Scientist: The target is a cytoplasmic cystatin from Acari: MFASQVRPEVESRAGKTFAEFTPLKYKTQLVNGVNYFIKVRVGADQHIHIRAHKAFSGEVTFSAHQEDKSLEDEIVHFQ

The starting antibody Fv, numbered sequentially along each chain, is: VH: EVQLVESGGGVVQPGRSLRLSCAASGFTFSKSVMHWVRQAPGKGPEWVAVIAADAKNKHSADSVKGRFTISRDNSFNTLYLQMNSLGPEDTAVYYCARPTENGGGLVDTDMLDFWGQGTLVTVSS VL: QSVLTQPPSVSGAPGQRVTISCTGSSSLNFFLFFFHWYQQLPGRAPKLLIFDDDERPSGVPDRFSGSKSGTSASLAITGLQTEDEAYYYCQSYDDNLSERVFGGGTKVTVL

Colleague: Every structure and outcome here is computed by a prediction model, with no binding measured.

Scientist: Round one pairs heavy-chain (HC) Asp108Thr in CDR-H3 with light-chain (LC) Leu32Phe in CDR-L1. What happens?

Colleague: The predicted effect is strongly positive, and both mutations carry forward. HC 108 sheds its charge and keeps its backbone hydrogen bond to target Thr28. LC 32 stays against target Pro23 but trades Met1 for Tyr26, while LC Asp52 gains a salt bridge to target Lys25. Aromatic packing or threonine's preference for extended backbones could explain the gain.

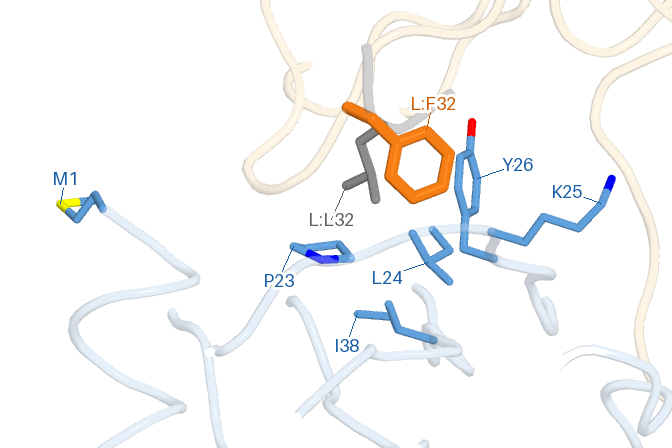
LC Leu32Phe, old side chain gray and new orange, with target residues including Met1, Pro23 and Tyr26 in blue. Throughout, dashed lines are the polar contacts of just the one model drawn; the discussion ignores those that don't recur across predictions.

Scientist: On that design, what about HC His59Val with LC Phe31Met?

Colleague: Predicted affinity decreases sharply. Valine in CDR-H2 meets target Leu30 and Phe56 just as histidine does, and neither residue at LC 31 makes a lasting contact. The contacts leave this loss unexplained.

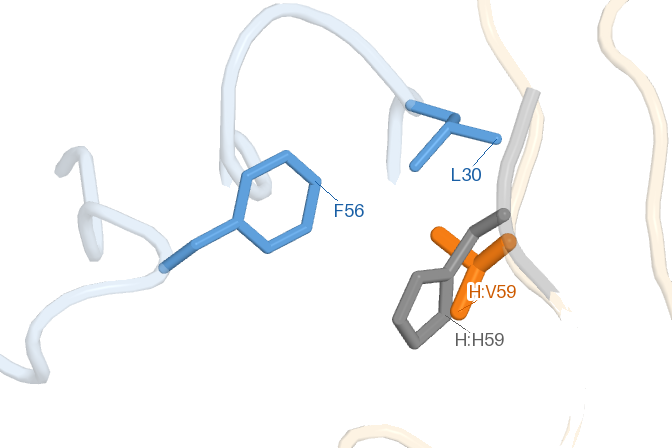
HC His59Val beside target Leu30 and Phe56.

Scientist: And HC Asn102Gly with HC Asp110Tyr, both in CDR-H3?

Colleague: The pair is computed to be very unfavorable. Glycine gives up most of asparagine's contact with target Lys27. Tyrosine still lies against target Tyr26, but hydrogen-bonds to Thr28 instead, and the salt bridge to target Lys25 disappears. A bulky ring or a looser loop may disturb the fit.

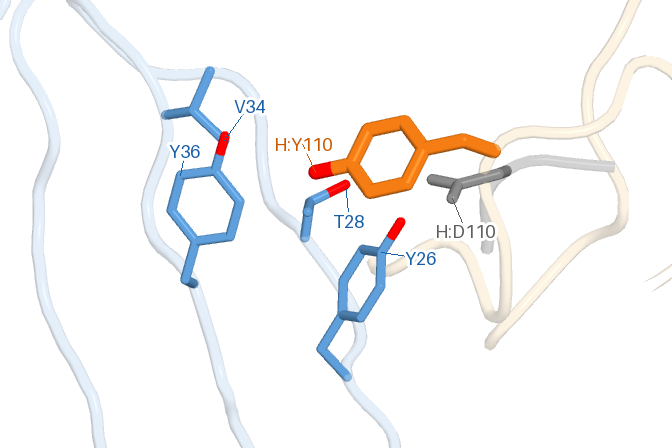
HC Asp110Tyr with target Tyr26, Thr28, Val34 and Tyr36.

Scientist: What do HC Gly103Pro and HC Thr108Asp do?

Colleague: Their predicted effect is strongly negative. The contacts hardly show why: HC 103 still grazes target Glu74, and HC 108 keeps its backbone bond to target Thr28. Proline may strain the loop, or the restored charge may be costly to shield from water.

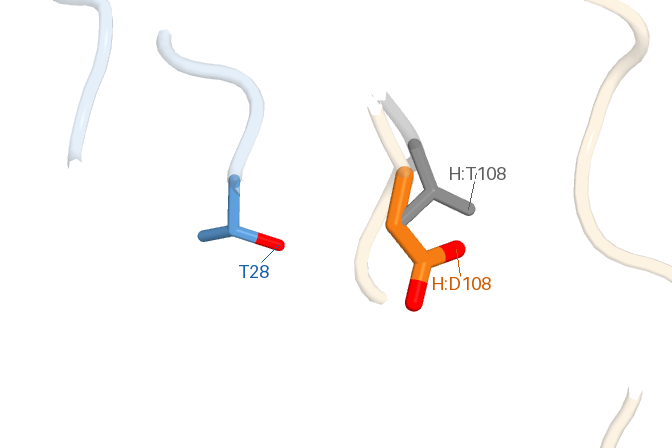
HC Thr108Asp next to target Thr28.

Scientist: How about HC Asp110Ser with LC Ser98Ala, in CDR-L3?

Colleague: Predicted affinity decreases. HC 110 loses its hydrogen bond and most of its contact with target Tyr26, and HC Val107 leaves target Lys27 and Phe37. Alanine settles against target Phe56, which LC Ser98 only brushes, but that apparently cannot compensate.

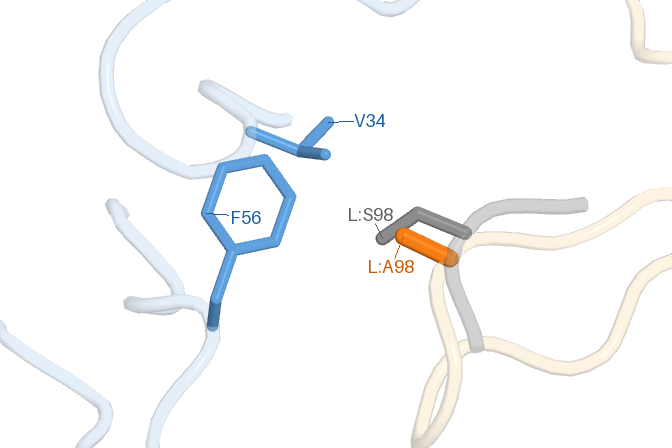
LC Ser98Ala near target Val34 and Phe56.

Scientist: The next round combines HC Gly103Trp and HC Val107Ser.

Colleague: That is computed to be highly unfavorable. Tryptophan reaches target Lys27, whereas glycine only skims Glu74. But valine's packing against target Lys27, Phe37 and His77 is gone, with serine just brushing Thr28 and Gln29. A small hydroxyl is probably a poor partner for those rings and the lysine's hydrocarbon stem, though tryptophan's bulk may contribute.

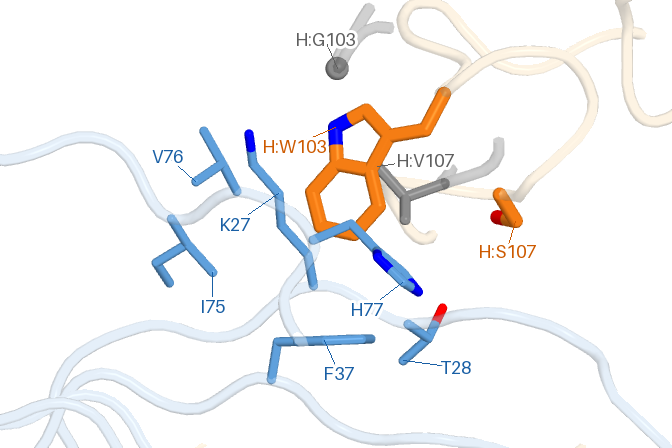
HC Val107Ser and Gly103Trp near target Lys27, Phe37 and His77, with the old binder overlaid on the new pose.

Scientist: What about HC Asn57His and HC Lys58Phe in CDR-H2?

Colleague: The predicted effect is about neutral, so neither is kept. Histidine rests on target Leu30 and Val31 as asparagine does, and HC 58 stays at the fringe of target Leu30. The added rings seem to find nothing new to cover.

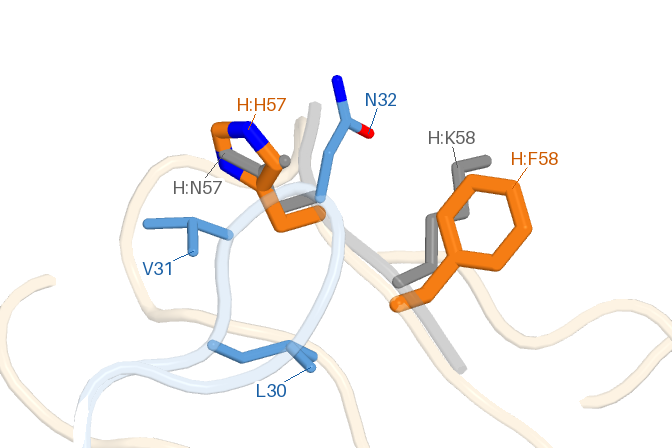
HC Asn57His and Lys58Phe with target Leu30, Val31 and Asn32.

Scientist: And LC Phe31Asp with LC Ser98Phe?

Colleague: Predicted affinity increases, and both join the best design so far. Where serine only grazes target Val34 and Phe56, phenylalanine lies against both and against Lys54, plausibly covering a largely nonpolar patch. LC 31 has no stable contact before or after, so the new ring is the likelier cause, though it is not tested alone.

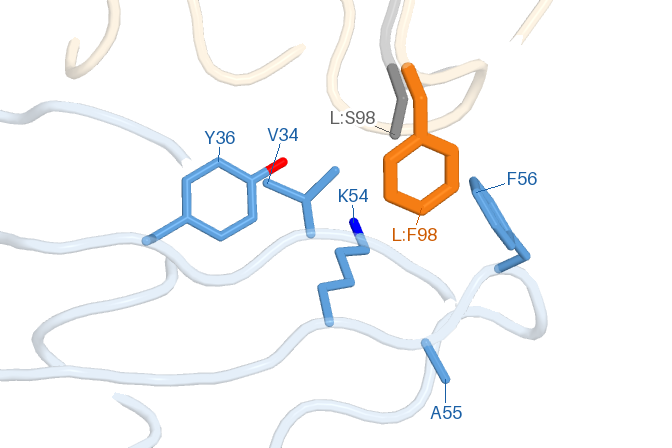
LC Ser98Phe among target Val34, Lys54 and Phe56.

Scientist: From there, what follows from HC Val107Ser and LC Phe98Asp?

Colleague: A large decrease in predicted affinity. Aspartate forms a salt bridge to target Lys54 but gives up the ring's packing, while serine abandons target Lys27, Phe37 and His77. The binder shifts, and HC Thr108 loses its backbone bond. One charge pair seemingly cannot replace two hydrophobic anchors.

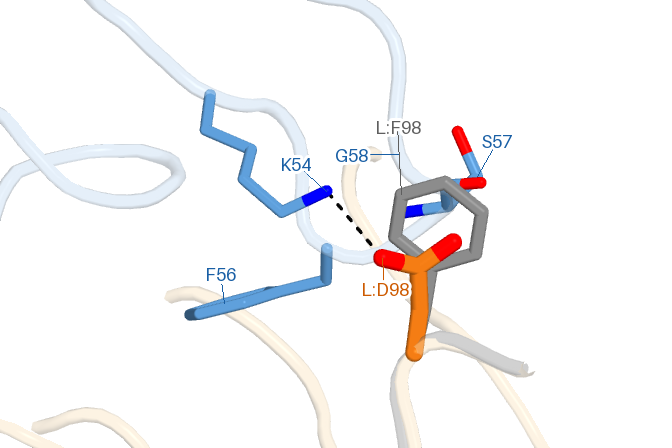
LC Phe98Asp near target Lys54 and Phe56, with the old binder overlaid on the new pose.

Scientist: How do HC Asp110Asn and LC Phe34Asp fare?

Colleague: They are computed to be unfavorable. Asparagine preserves the hydrogen bond and packing with target Tyr26. In CDR-L1, phenylalanine covers target Lys25 and Tyr26 and makes a backbone hydrogen bond to the latter, while aspartate scarcely reaches Tyr26. That points toward the lost ring, although the charge at HC 110 could matter too.

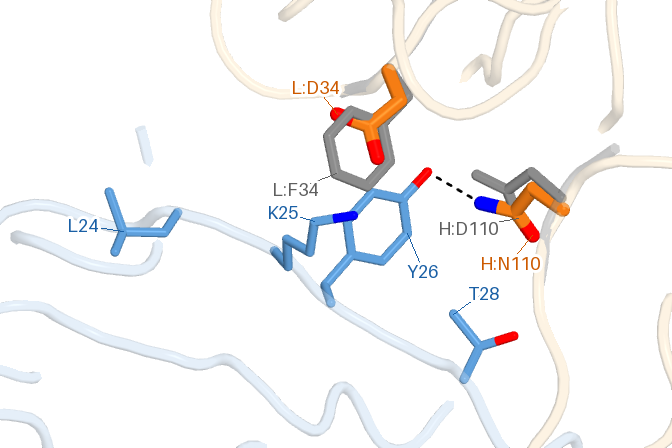
HC Asp110Asn and LC Phe34Asp around target Lys25, Tyr26 and Thr28.

Scientist: What about HC Asn57Val with LC Tyr93Phe?

Colleague: The predicted effect is negative. Valine retains the contacts with target Leu30 and Val31, though HC His59 leaves that leucine. Without its hydroxyl, LC 93 in CDR-L3 loses the hydrogen bond to target Tyr36 and most of its packing there, suggesting that the bond holds the ring in place.

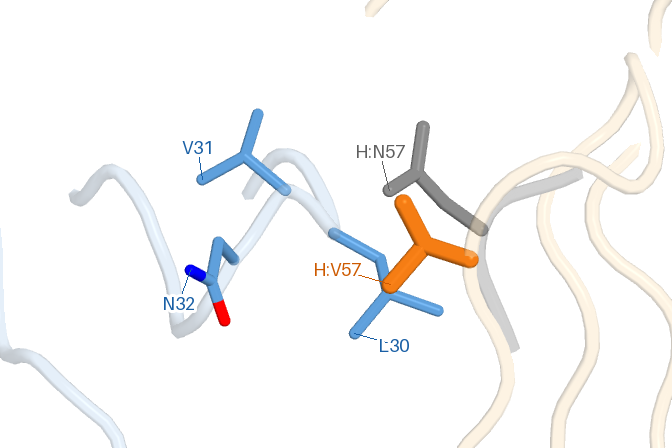
HC Asn57Val beside target Leu30, Val31 and Asn32.

Scientist: And HC Asn57Glu together with LC Phe98Asp?

Colleague: Predicted affinity decreases steeply. The binder repositions, with HC 57 moving from target Leu30 and Val31 to Ala55 and Phe56. Aspartate again exchanges the ring's contacts for a salt bridge to target Lys54, also touching Ser57 and Gly58. HC Val107 comes off target Lys27 and Phe37, so the new contacts appear to cost better ones.

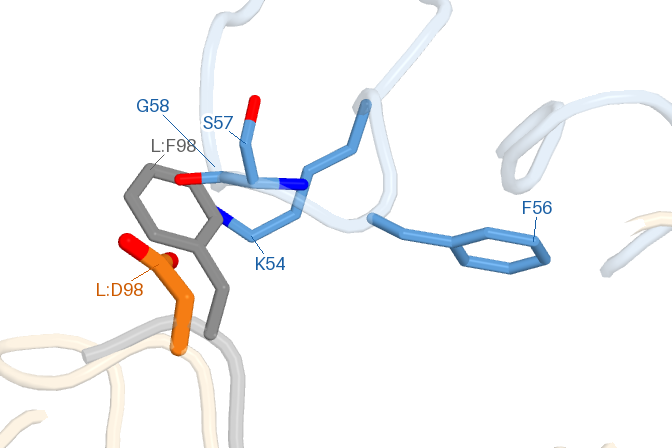
LC Phe98Asp with target Lys54, Phe56, Ser57 and Gly58, the old binder superimposed on the new pose.

Scientist: This round has HC Val50Ala and LC Phe32Leu.

Colleague: Predicted affinity is essentially unchanged, and neither carries forward. HC 50 in CDR-H2 only skims target Leu30 either way. Leucine matches phenylalanine's contacts with target Pro23, Tyr26 and Ile38, so a ring seems unnecessary here. That hints that HC Asp108Thr matters more in round one, although the background differs.

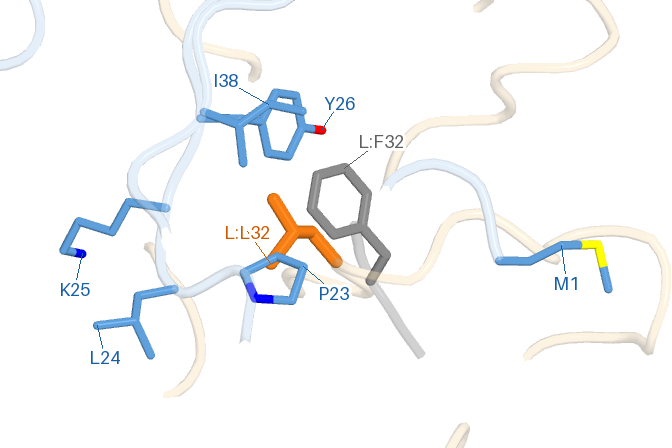
LC Phe32Leu with target Pro23, Tyr26 and Ile38.

Scientist: What happens with LC Phe33Leu and LC Phe98Leu?

Colleague: The combination is computed to be unfavorable. LC 33 loses its hold on target Tyr26 and Tyr36, while LC 98 keeps target Val34 and Phe56 but drops Lys54. Leucine's shorter reach could be responsible at either site.

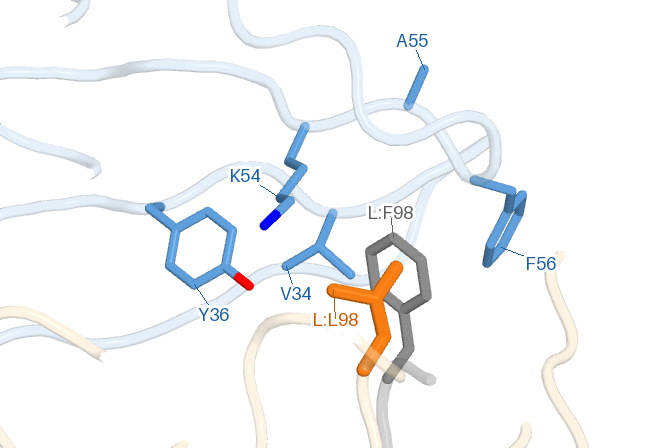
LC Phe98Leu near target Val34, Lys54 and Phe56.

Scientist: And HC Asn102Tyr with HC Asp110Ser?

Colleague: Here the predicted effect is negative. Tyrosine loses asparagine's faint contacts with target Lys27 and Glu74. Serine this time keeps the hydrogen bond and packing with target Tyr26, so the contacts explain little. Aspartate may offer something beyond that bond, perhaps its particular shape and charge.

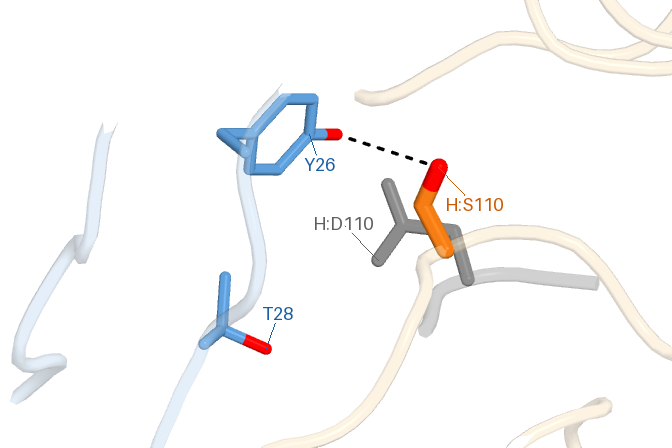
HC Asp110Ser beside target Tyr26 and Thr28.

Scientist: What if LC Phe33Leu comes with LC Asp95Glu?

Colleague: That is computed to be roughly neutral, and the best design so far stands. Leucine again loses target Tyr26 and Tyr36, and glutamate in CDR-L3 keeps the backbone hydrogen bond to target Lys54 without the salt bridge. New contacts from LC Asp31 to the target's N-terminus may compensate. Alternatively, LC Phe33 is dispensable, and the double-leucine loss comes mainly from LC 98.

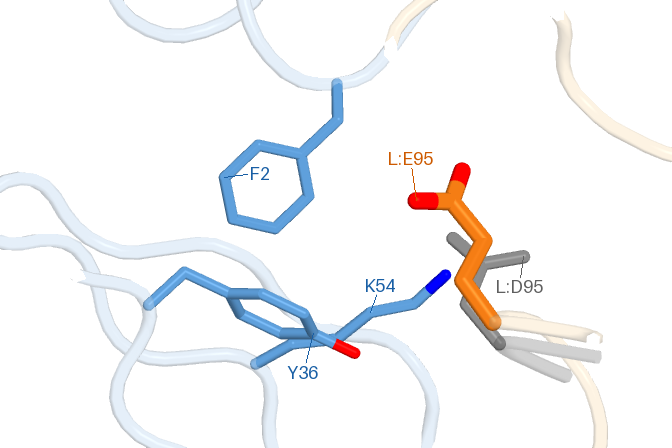
LC Asp95Glu with target Phe2, Tyr36 and Lys54.

Scientist: How about HC Thr108Lys and LC Tyr93Phe?

Colleague: The predicted effect is strongly negative. Lysine loses the backbone bond to target Thr28, neighboring HC Val107 cedes target Lys27 and Phe37 to HC Leu106, and LC 93 again loses its bond to target Tyr36. The drop exceeds that of the earlier LC Tyr93Phe round, suggesting that a long, charged side chain unsettles CDR-H3.

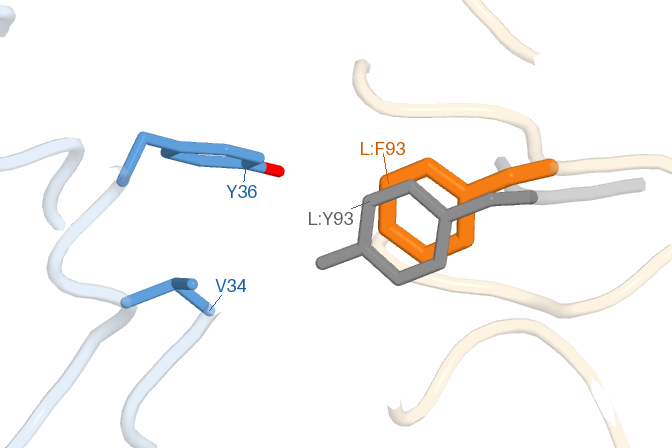
LC Tyr93Phe near target Val34 and Tyr36.

Scientist: And HC Asp110Glu with LC Tyr93Ser?

Colleague: Predicted affinity decreases greatly. The longer glutamate touches target Tyr26 without hydrogen-bonding to it, and serine loses both the bond and the packing with target Tyr36. The binder moves, taking LC Phe33 off both tyrosines. Keeping a charge or hydroxyl is apparently insufficient when its reach changes.

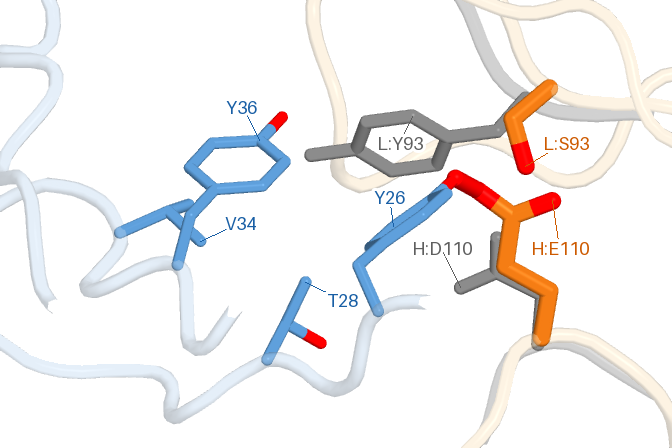
HC Asp110Glu and LC Tyr93Ser around target Tyr26, Thr28 and Tyr36.

Scientist: Which design comes out best overall?

Colleague: The one carrying HC Asp108Thr with LC Phe31Asp, Leu32Phe and Ser98Phe. Its interface is confidently modelled, and its predicted affinity is far above the starting design's: VH: EVQLVESGGGVVQPGRSLRLSCAASGFTFSKSVMHWVRQAPGKGPEWVAVIAADAKNKHSADSVKGRFTISRDNSFNTLYLQMNSLGPEDTAVYYCARPTENGGGLVTTDMLDFWGQGTLVTVSS VL: QSVLTQPPSVSGAPGQRVTISCTGSSSLNFDFFFFHWYQQLPGRAPKLLIFDDDERPSGVPDRFSGSKSGTSASLAITGLQTEDEAYYYCQSYDDNLFERVFGGGTKVTVL

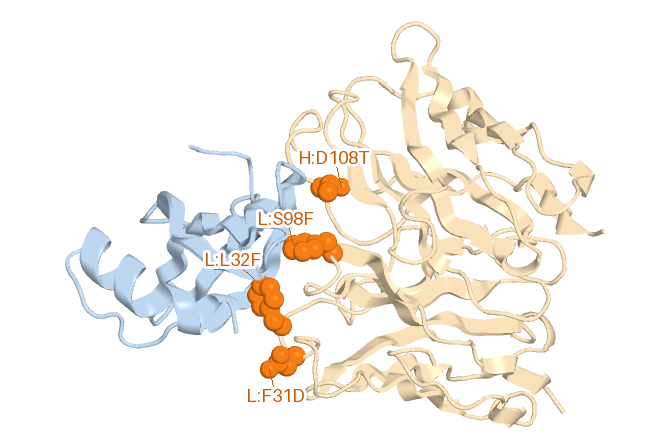
The final complex, target pale blue and binder pale orange, with side chains that differ from the start as orange spheres.

Scientist: So what does this target want from a binder?

Colleague: The predictions favor hydrophobic cover over its strands, with precisely placed hydrogen bonds. That means valine at HC 107 against target Lys27, Phe37 and His77, phenylalanine at LC 34 over target Lys25 and Tyr26, and phenylalanine at LC 98 on target Val34, Lys54 and Phe56. For the bonds, they favor short, acidic HC Asp110 at target Tyr26, the hydroxyl of LC Tyr93 at target Tyr36, and uncharged HC Thr108 pairing backbones with target Thr28. LC 32 appears to accept either leucine or phenylalanine.

Because the mutations come in pairs, these individual preferences are inferences. Still, the predictions argue against making the hydrophobic anchors small and polar, even for a salt bridge, against charge at HC 108, and against changing the reach of the side chains that bond to the target's tyrosines.